Interviewer: Here are the two sequences. The target is an XRE family transcriptional regulator from Staphylococcus, possibly just one domain of it: MKARPLNYRDRRFMGYRIANFRTNAEETQVQFSSRYKVKSLAVIRWECGENIPKMNVLKQMAIDFNTTVEWILYGEGEKDERSPMDQTKSWNVR
And the starting antibody, heavy and light variable domains: VH: QVQLKQSGPGLVAPSQSLSITCTVSGFSRSIYVVSWVRQPPGKGLEWLGVIWYNGRTDYNSALKSRLTISKDNSKSQVFLKMNSLQSEDTARYYCASHDMGPEAIDYWGQGTSVTVSA VL: DVLMTQSPLSLPVSLGDQASISCRSSQSLLKSNSAYIQEWYLQKPGQSPKLLIYKVSNRASGVPNRFSGSGSGTDFTLKISRVEAEDLGVYYCFQTWKLPETFGGGTKLEIK

Co-folded model of the target and the binder:
């Protein structure tokens, strides 16, 4: 699979999706960084859209959160049953 | 349900500053993206800027020197401040939020009518 | 800045007609197949704008399938297959590819 280039808006949305994985797992950025053997600054930079995670990290993250690399990067591809993107439906209050 | 409610002054003297508050409710978390848009009377829409969920901002380059967008997550409020107002800044100012899920849904404030007397 | 030029400025129609609104950008927007390039908004009289189409061709939640978006590069189109009274208002194209994000000038859809 060949990755498409990402513009600034795509990186911001990717960062949002990654932040949702972390917050739905109730983890700090330090705890989340331990999953991928990176510094917490790397997580901060992913979440603000400055950096894209390396492919090996993306593949592991897709496994961890039952999704795809395509969904993490672009918000495209197969439906993720645990998707954090349904924030407005108040799923946490049930 | 998600709601954006705006408050702020309706009439502003020239060279004064504008401050508008957008209060966001109904999200289950403090993770939201807010954009600001204005519309002069009888004219089209103009994008002003955006504050991302993590507090980063991007601004309209023509207005960047006079414009500040900020937020207070503890109060679920987003603020628009614009300095040195002139008559061409007369407009209806909107805040809007985006759901970044698989089905995009936008939410808009009611708008704040701002008049800058000549 | 990317200039978005809409045509026509006013589009009178009869109910049930097909309507087509064009938007042209001053720069090519498509450097990749990225998700957020171009959007369409509808502003009904006295209301806030509302998202209709995002990512060029995706309908927002609750938008009827009679609305469709298409385009790439510099040319983008919104089509309404059968205009209903609730579709009347001003349509804006919007590009999200480059900063600052910019709206087109608007197209008023109105009854003949």
């Amino acid at each position: 699979m060949k990755a498409r280039p990402l513009n600034y808006r795509d990186r911001r949305f990717m960062g949002y999706r990654i932040a949702n994985f972390r917050t739905n797992a109730e983890e700090t950025q330090v705890q989340f960084s331990s999953r991928y053997k990176v510094k917490s600054l790397a997580v901060i930079r992913w979440e603000c859209g400055e950096n894209i995670p390396k492919m090996n990290v993306l593949k592991q993250m897709a496994i961890d959160f039952n999704t795809t690399v395509e969904w993490i990067l672009y918000g495209e591809g197969e439906k993720d049953e645990r998707s954090p993107m349904d924030q407005t439906k108040s799923w946490n209050v049930r | 349900q998600v709601q954006l409610k705006q408050s702020g002054p309706g009439l502003v003297a020239p060279s004064q500053s504008l401050s508008i508050t957008c209060t966001v409710s109904g999200f289950s978390r403090s993770i939201y993206v807010v954009s600001w848009v204005r519309q002069p009377p009888g004219k089209g829409l103009e994008w002003l800027g955006v504050i991302w969920y993590n507090g980063r901002t991007d601004y309209n380059s023509a207005l960047k020197s006079r414009l500040t967008i900020s937020k207070d997550n503890s109060k679920s409020q987003v603020f628009l401040k614009m300095n040195s107002l002139q008559s061409e800044d007369t407009a209806r100012y909107y805040c809007a939020s985006h759901d970044m899920g698989p089905e995009a849904i936008d939410y808009w404030g009611q708008g704040t009518s701002v008049t800058v007397s000549a | 800045d990317v200039l978005m030029t809409q045509s026509p400025l006013s589009l009178p129609v009869s109910l049930g007609d097909q309507a087509s609104i064009s938007c042209r950008s001053s720069q090519s927007l498509l450097k990749s197949n990225s998700a957020y390039i171009q959007e369409w908004y509808l502003q009904k009289p006295g209301q806030s704008p509302k998202l209709l189409i995002y990512k060029v061709s995706n309908r927002a939640s609750g938008v009827p399938n009679r609305f469709s978006g298409s385009g790439s590069g510099t040319d983008f189109t919104l089509k309404i297959s059968r205009v209903e009274a609730e579709d009347l208002g001003v349509y804006y194209c919007f590009q999200t590819w480059k900063l600052p994000e910019t709206f087109g000038g608007g197209t008023k859809l109105e009854i003949k």

Interviewer: Where on the target does the antibody sit?

Designer: The modelled site is mostly helical: Y8 to Y16, R17 to N24, E47 and C48, W71 and Y74. Loops add R4 to N7, E26, G75 and E76, and the tail from K89 to V93. I use H: and L: for antibody residues, numbered straight along each chain; anything else is the target's. Structures and binding effects alike are a prediction model's plausible guesses, and nothing here is measured. The starting antibody has no confidently predicted placement.

Interviewer: Take the first variant, H:G101->L with L:Y36->H. What do these mutations do to the strength of the complex?

Designer: Nothing notable is predicted, so the start remains the running best. H:G101 is in CDR-H3 and L:Y36 in CDR-L1. Neither the old residues nor the new ones get a trustworthy placement, so there are no contacts to explain the result.

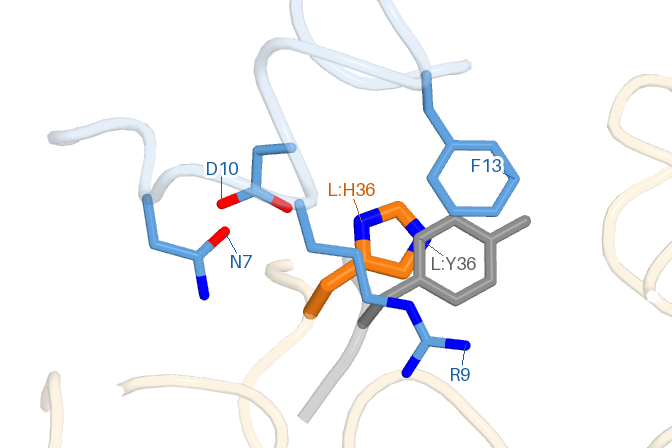
Close-up of L:Y36->H, with the old side chain in gray, the new one in orange and target residues N7, R9, D10 and F13 in blue. Dashes in these pictures mark polar contacts in a single prediction; some don't hold up in repeat predictions, and the text doesn't count them.

Interviewer: Next, H:M100->I and H:A104->G, both in CDR-H3, on the same start. Does the pair leave the antibody's affinity intact?

Designer: No, affinity is predicted to increase, and both mutations carry forward. H:I100 now sits against Y16, N20, W71, S83 and P84, and its backbone hydrogen-bonds to R17. H:G104 makes no lasting contact. A compact greasy side chain plausibly suits that pocket, but the two changes arrive together, and the old contacts are unknown.

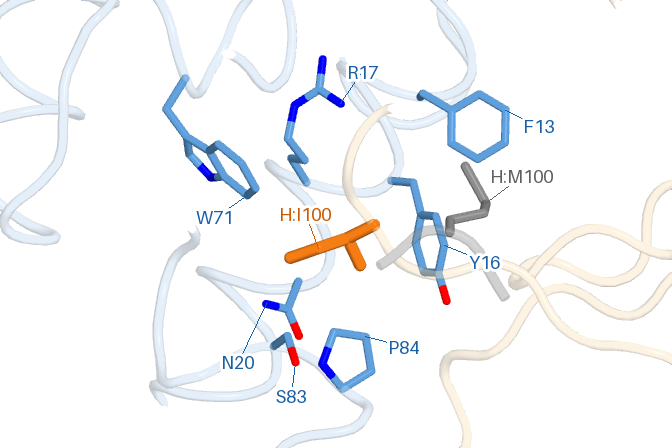
Close-up of H:M100->I with target residues F13, Y16, R17, N20, W71, S83 and P84.

Interviewer: Now H:V33->A, in CDR-H1. Does it hurt or help binding to the target?

Designer: It hurts, by prediction, and is dropped. H:V33 rests against Y16 in the running best; with alanine, the model finds no reliable placement. The likely reason is size: alanine offers less surface to the Y16 ring.

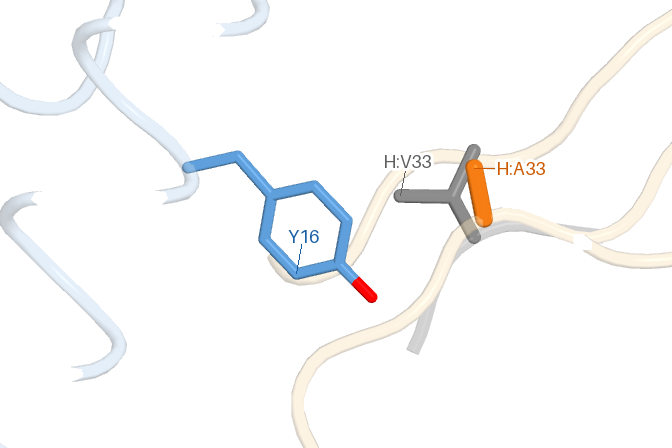
Close-up of H:V33->A, laid onto the earlier design's pose, with target residue Y16.

Interviewer: True or false: H:I31->L in CDR-H1, together with L:T96->V in CDR-L3, would boost affinity.

Designer: True, affinity is predicted to go up, and both stay. H:I31 lies against Y16, A19, N20 and P84. H:L31 keeps N20 and P84, adds T23, and gains a backbone hydrogen bond to Y16. L:T96 only grazes R9, and L:V96 grazes Y8 as well. Leucine probably keeps the greasy contact while reaching a little differently, though the pair can't be separated.

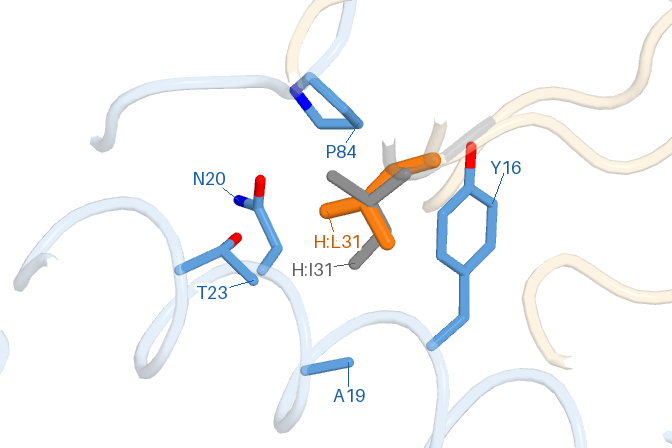
Close-up of H:I31->L with target residues Y16, A19, N20, T23 and P84.

Interviewer: What is the impact of H:Y53->R, in CDR-H2, with L:A35->G, in CDR-L1, on binding strength?

Designer: Predicted binding strength decreases by a large margin, so neither is kept. H:Y53 lies against G15, Y16, A19 and E47, and its side chain hydrogen-bonds to the backbone of G15 and E47. L:A35 makes a backbone hydrogen bond to D10. Neither replacement is placed confidently. Losing the aromatic ring at H:53 may be the main cost, but the glycine could contribute.

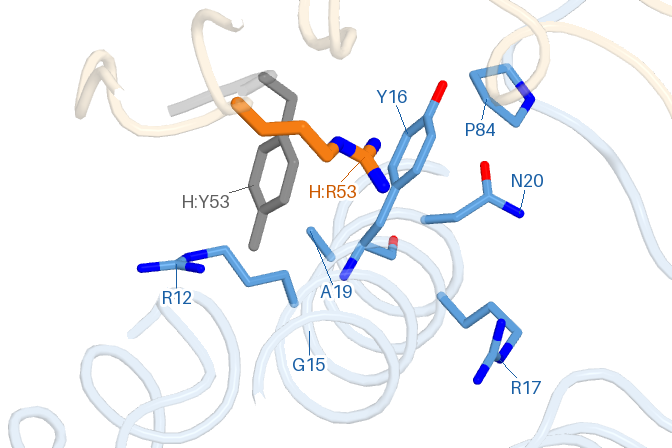
Close-up of H:Y53->R, laid onto the earlier design's pose, with target residues R12, G15, Y16, R17, A19, N20 and P84.

Interviewer: On the light chain, L:I37->Y in CDR-L1. What does it do to the strength of the complex?

Designer: It strengthens it, by prediction, and becomes part of the running best. L:I37 has no lasting contact, while L:Y37 rests against N7 and D10 and hydrogen-bonds to D10. Tyrosine's polar hydroxyl likely suits an acidic neighbor better than isoleucine does. The pose also shifts: H:R29 trades its salt bridge with E26 for hydrogen bonds to N20, T23 and N24.

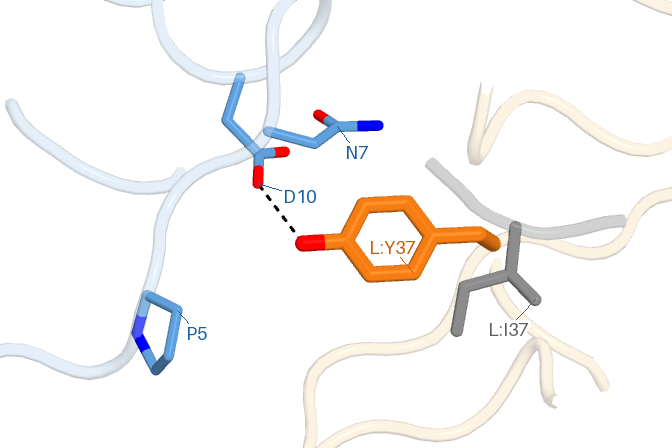
Close-up of L:I37->Y with target residues P5, N7 and D10.

Interviewer: Does L:E101->N, in CDR-L3, leave the affinity intact?

Designer: No, affinity is predicted to drop sharply, and glutamate stays. L:E101 hydrogen-bonds to Y8 and lies against it; the asparagine has no confident placement. Asparagine is shorter and uncharged, which probably makes it a poor stand-in here.

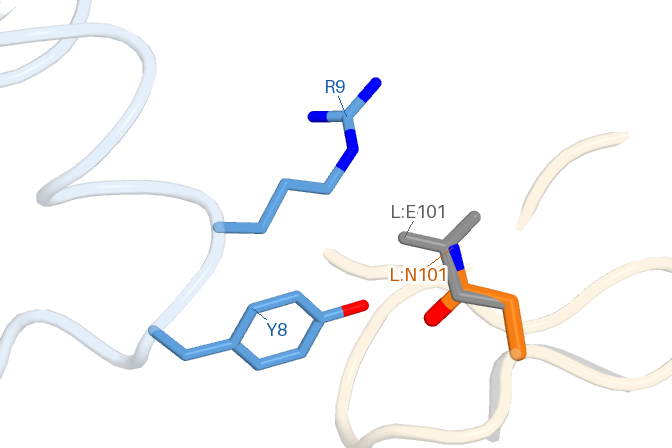
Close-up of L:E101->N, laid onto the earlier design's pose, with target residues Y8 and R9.

Interviewer: Back to CDR-H2 with H:Y53->E and H:N54->L. Do they hurt or help?

Designer: They hurt, and the predicted loss is large, so the running best stands. H:Y53 still has its contacts with G15, Y16, A19 and E47, while H:N54 merely brushes E47 and C48. Neither new residue is placed reliably. Glutamate lacks an aromatic ring and puts a negative charge near E47, a likely problem, though H:L54 may share the blame.

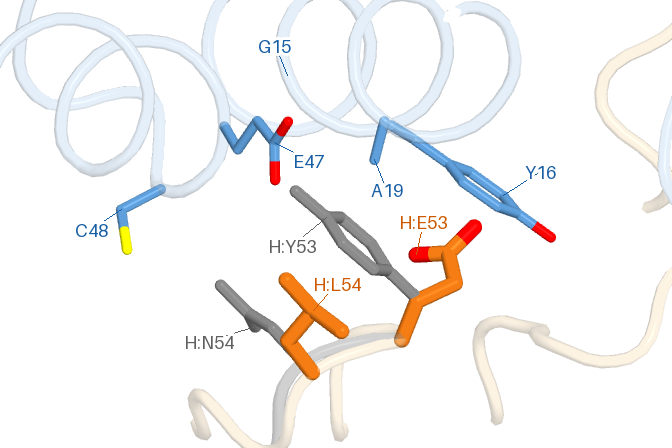
Close-up of H:Y53->E and H:N54->L, laid onto the earlier design's pose, with target residues G15, Y16, A19, E47 and C48.

Interviewer: True or false: H:R29->N, in CDR-H1, would boost affinity.

Designer: False; affinity is predicted to go down, and steeply. H:R29 hydrogen-bonds to N20, T23 and N24 and lies against T23, but H:N29 keeps only the bond to N20. The shorter side chain presumably can't span the same group. H:L31 gains contacts as the pose shifts, yet H:Y53 loses its bond to G15 and H:I100 its backbone bond to R17. Arginine stays.

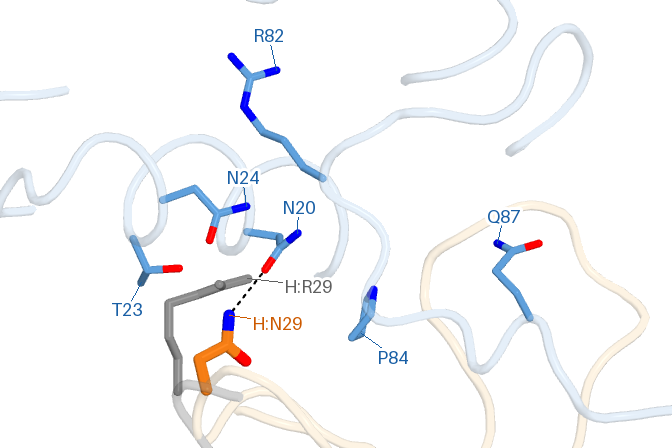
Close-up of H:R29->N with target residues N20, T23, N24, R82, P84 and Q87.

Interviewer: What is the impact of H:R56->D, in CDR-H2, with L:N33->D, in CDR-L1?

Designer: Binding strength decreases in the prediction, so both are set aside. Locally that is surprising. H:R56 pairs with E50 but sits near the like-charged R12, whereas H:D56 forms a salt bridge with R12. L:33 has no lasting contact either way. The cost may lie elsewhere: the pose shifts, H:R29 loses N20 and T23, and H:I100 loses Y16.

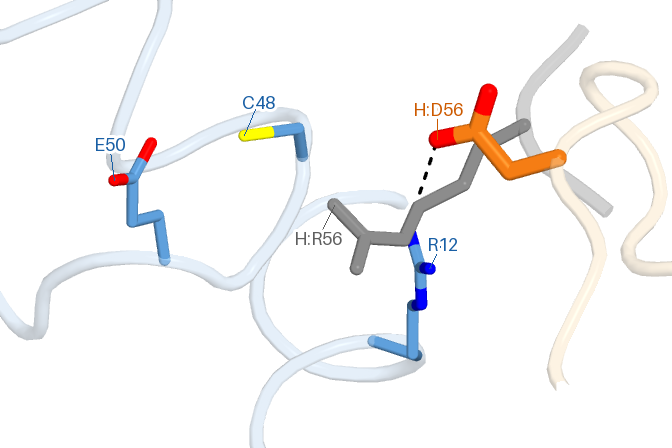
Close-up of H:R56->D with target residues R12, C48 and E50.

Interviewer: Another change at H:53, H:Y53->H, paired with L:K31->Y in CDR-L1. What happens to the strength of the complex?

Designer: The pair strengthens it, by prediction, and carries forward. H:H53 keeps G15, Y16 and the hydrogen bond to the backbone of E47, but gives up A19 and the bond to G15. L:K31 touches nothing lasting, while L:Y31 settles against P5, L6 and N7. A broad aromatic ring plausibly suits that patch, though the gain can't be assigned to either mutation. H:R29 also regains its salt bridge with E26.

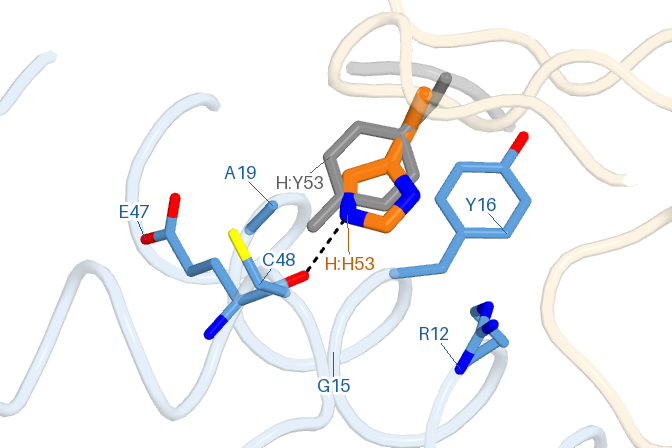
Close-up of H:Y53->H with target residues R12, G15, Y16, A19, E47 and C48.

Interviewer: Does H:G26->Y, in CDR-H1, with L:Y37->V leave affinity intact?

Designer: No, affinity is predicted to drop, and the running best is unchanged. L:Y37 loses its contact and hydrogen bond with D10, and L:V37 just skims N7. Valine's side chain can't hydrogen-bond, a likely part of the cost. H:G26 grazes P84, M85 and D86, and H:Y26 holds nothing steadily. H:R29 also lets go of T23, so the blame may be shared.

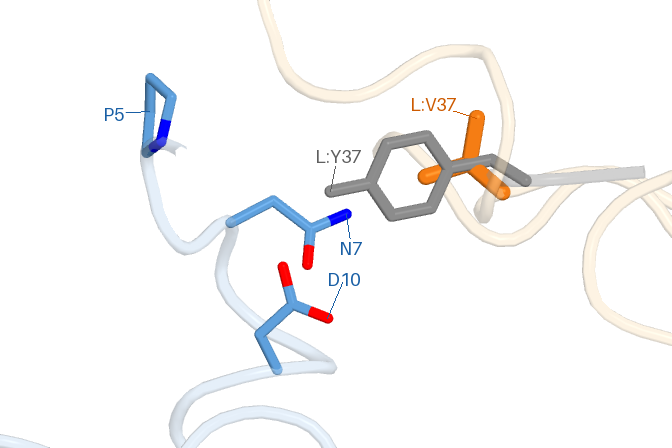
Close-up of L:Y37->V with target residues P5, N7 and D10.

Interviewer: H:G26->H with H:S28->P, both in CDR-H1. Hurt or help?

Designer: They help, by prediction, and both are kept. The contacts don't clearly say why. Both old residues only graze the target, and neither new one makes a steady contact. Elsewhere, H:L31 regains T23 and H:E103 lies against F13, but H:V2 and H:F27 leave M85 and H:D99 loses its hydrogen bond to S83.

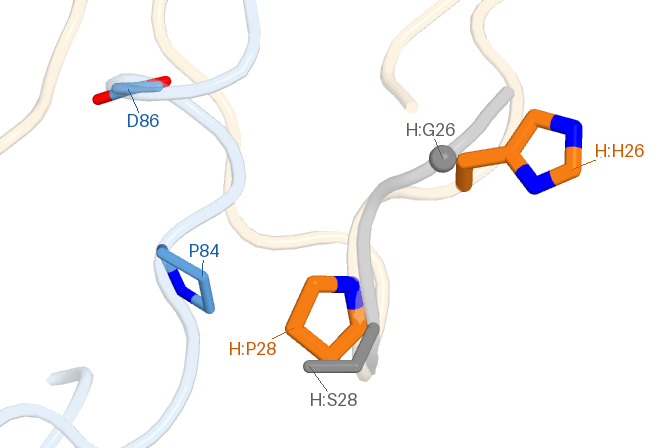
Close-up of H:G26->H and H:S28->P with target residues P84 and D86.

Interviewer: True or false: H:H98->F, in CDR-H3, with L:N33->D again, would boost affinity.

Designer: False; affinity is predicted to fall a long way, so neither is adopted. H:H98 hydrogen-bonds to R9 and rests against F13, and H:F98 holds neither. Phenylalanine keeps a ring but can't hydrogen-bond through its side chain, a probable cost beside R9. L:33 again lacks steady contacts. H:I100 also loses N20 and its backbone bond to R17.

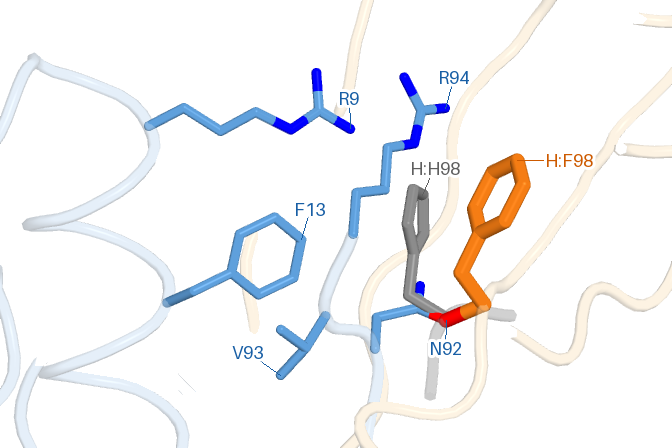
Close-up of H:H98->F with target residues R9, F13, N92, V93 and R94.

Interviewer: And the impact of H:G101->A with H:P102->G, also in CDR-H3?

Designer: Predicted binding strength is unaffected, so the running best stays as it is. H:A101 gains a backbone hydrogen bond to R17 and leans on W71, where H:G101 only grazes its neighbors. H:102 has just glancing contacts before and after. Meanwhile H:E103 loses its backbone bond to R9 and its contact with F13, so gains and losses may cancel.

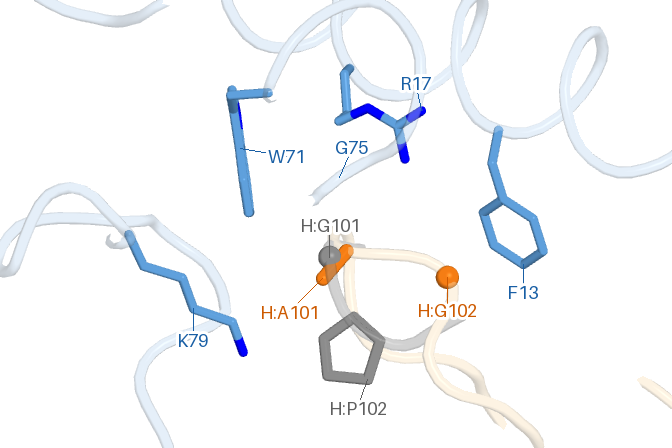
Close-up of H:G101->A and H:P102->G with target residues F13, R17, W71, G75 and K79.

Interviewer: What does H:I100->Y do to the strength of the complex?

Designer: It weakens it, by prediction, and isoleucine stays. H:Y100 keeps Y16, N20, W71 and the backbone hydrogen bond to R17, and adds S83, but loses its contact with R17's side. H:H53 also comes away from G15. Tyrosine's extra bulk may fit less well, though the contact changes are small.

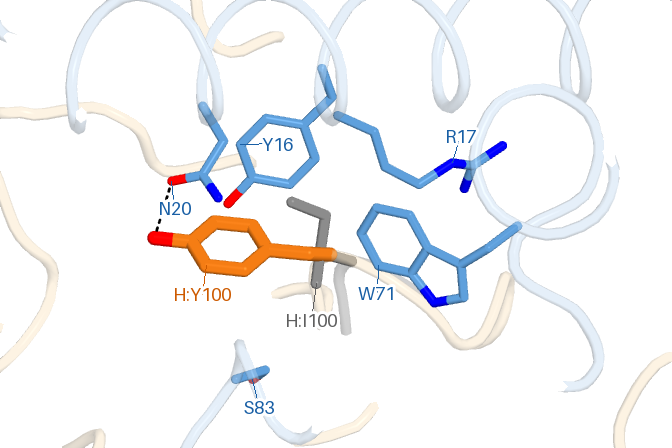
Close-up of H:I100->Y with target residues Y16, R17, N20, W71 and S83.

Interviewer: So which design finishes as the overall best?

Designer: The one carrying H:G26->H, H:S28->P, H:I31->L, H:Y53->H, H:M100->I and H:A104->G, plus L:K31->Y, L:I37->Y and L:T96->V. It is predicted to bind far better than the start, with a confident modelled interface. Its sequence: VH: QVQLKQSGPGLVAPSQSLSITCTVSHFPRSLYVVSWVRQPPGKGLEWLGVIWHNGRTDYNSALKSRLTISKDNSKSQVFLKMNSLQSEDTARYYCASHDIGPEGIDYWGQGTSVTVSA VL: DVLMTQSPLSLPVSLGDQASISCRSSQSLLYSNSAYYQEWYLQKPGQSPKLLIYKVSNRASGVPNRFSGSGSGTDFTLKISRVEAEDLGVYYCFQVWKLPETFGGGTKLEIK

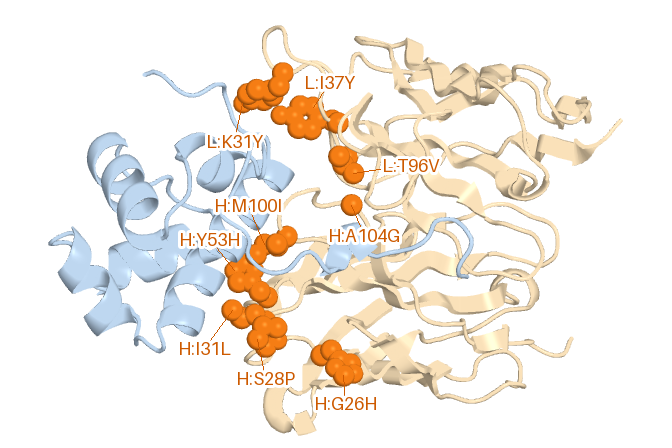
The whole final complex, with the target in pale blue, the antibody in pale orange and the side chains that differ from the start as orange spheres.

Interviewer: What does this target want from a binder?

Designer: The predictions favor greasy, well-sized side chains around Y16: valine at H:33 over alanine, isoleucine at H:100 over tyrosine, and probably leucine at H:31. At H:53 they favor an aromatic ring, tyrosine or histidine; arginine and glutamate both fare badly, though always with a partner mutation.

Polar partners matter around that core. H:R29 reaches T23 and E26, and L:E101 holds Y8 and R9; shortening either to asparagine is costly. Histidine at H:98 appears to suit R9 and F13, and tyrosine at L:37 suits N7 and D10. L:Y31 probably helps along P5 to N7.

What to avoid is trimming these contacts or swapping charge on local logic alone: H:D56 gains a salt bridge, yet its variant is predicted to be weaker. L:N33->D appears only in weaker pairs, so its own effect stays open, as does the reason H:H26 and H:P28 help.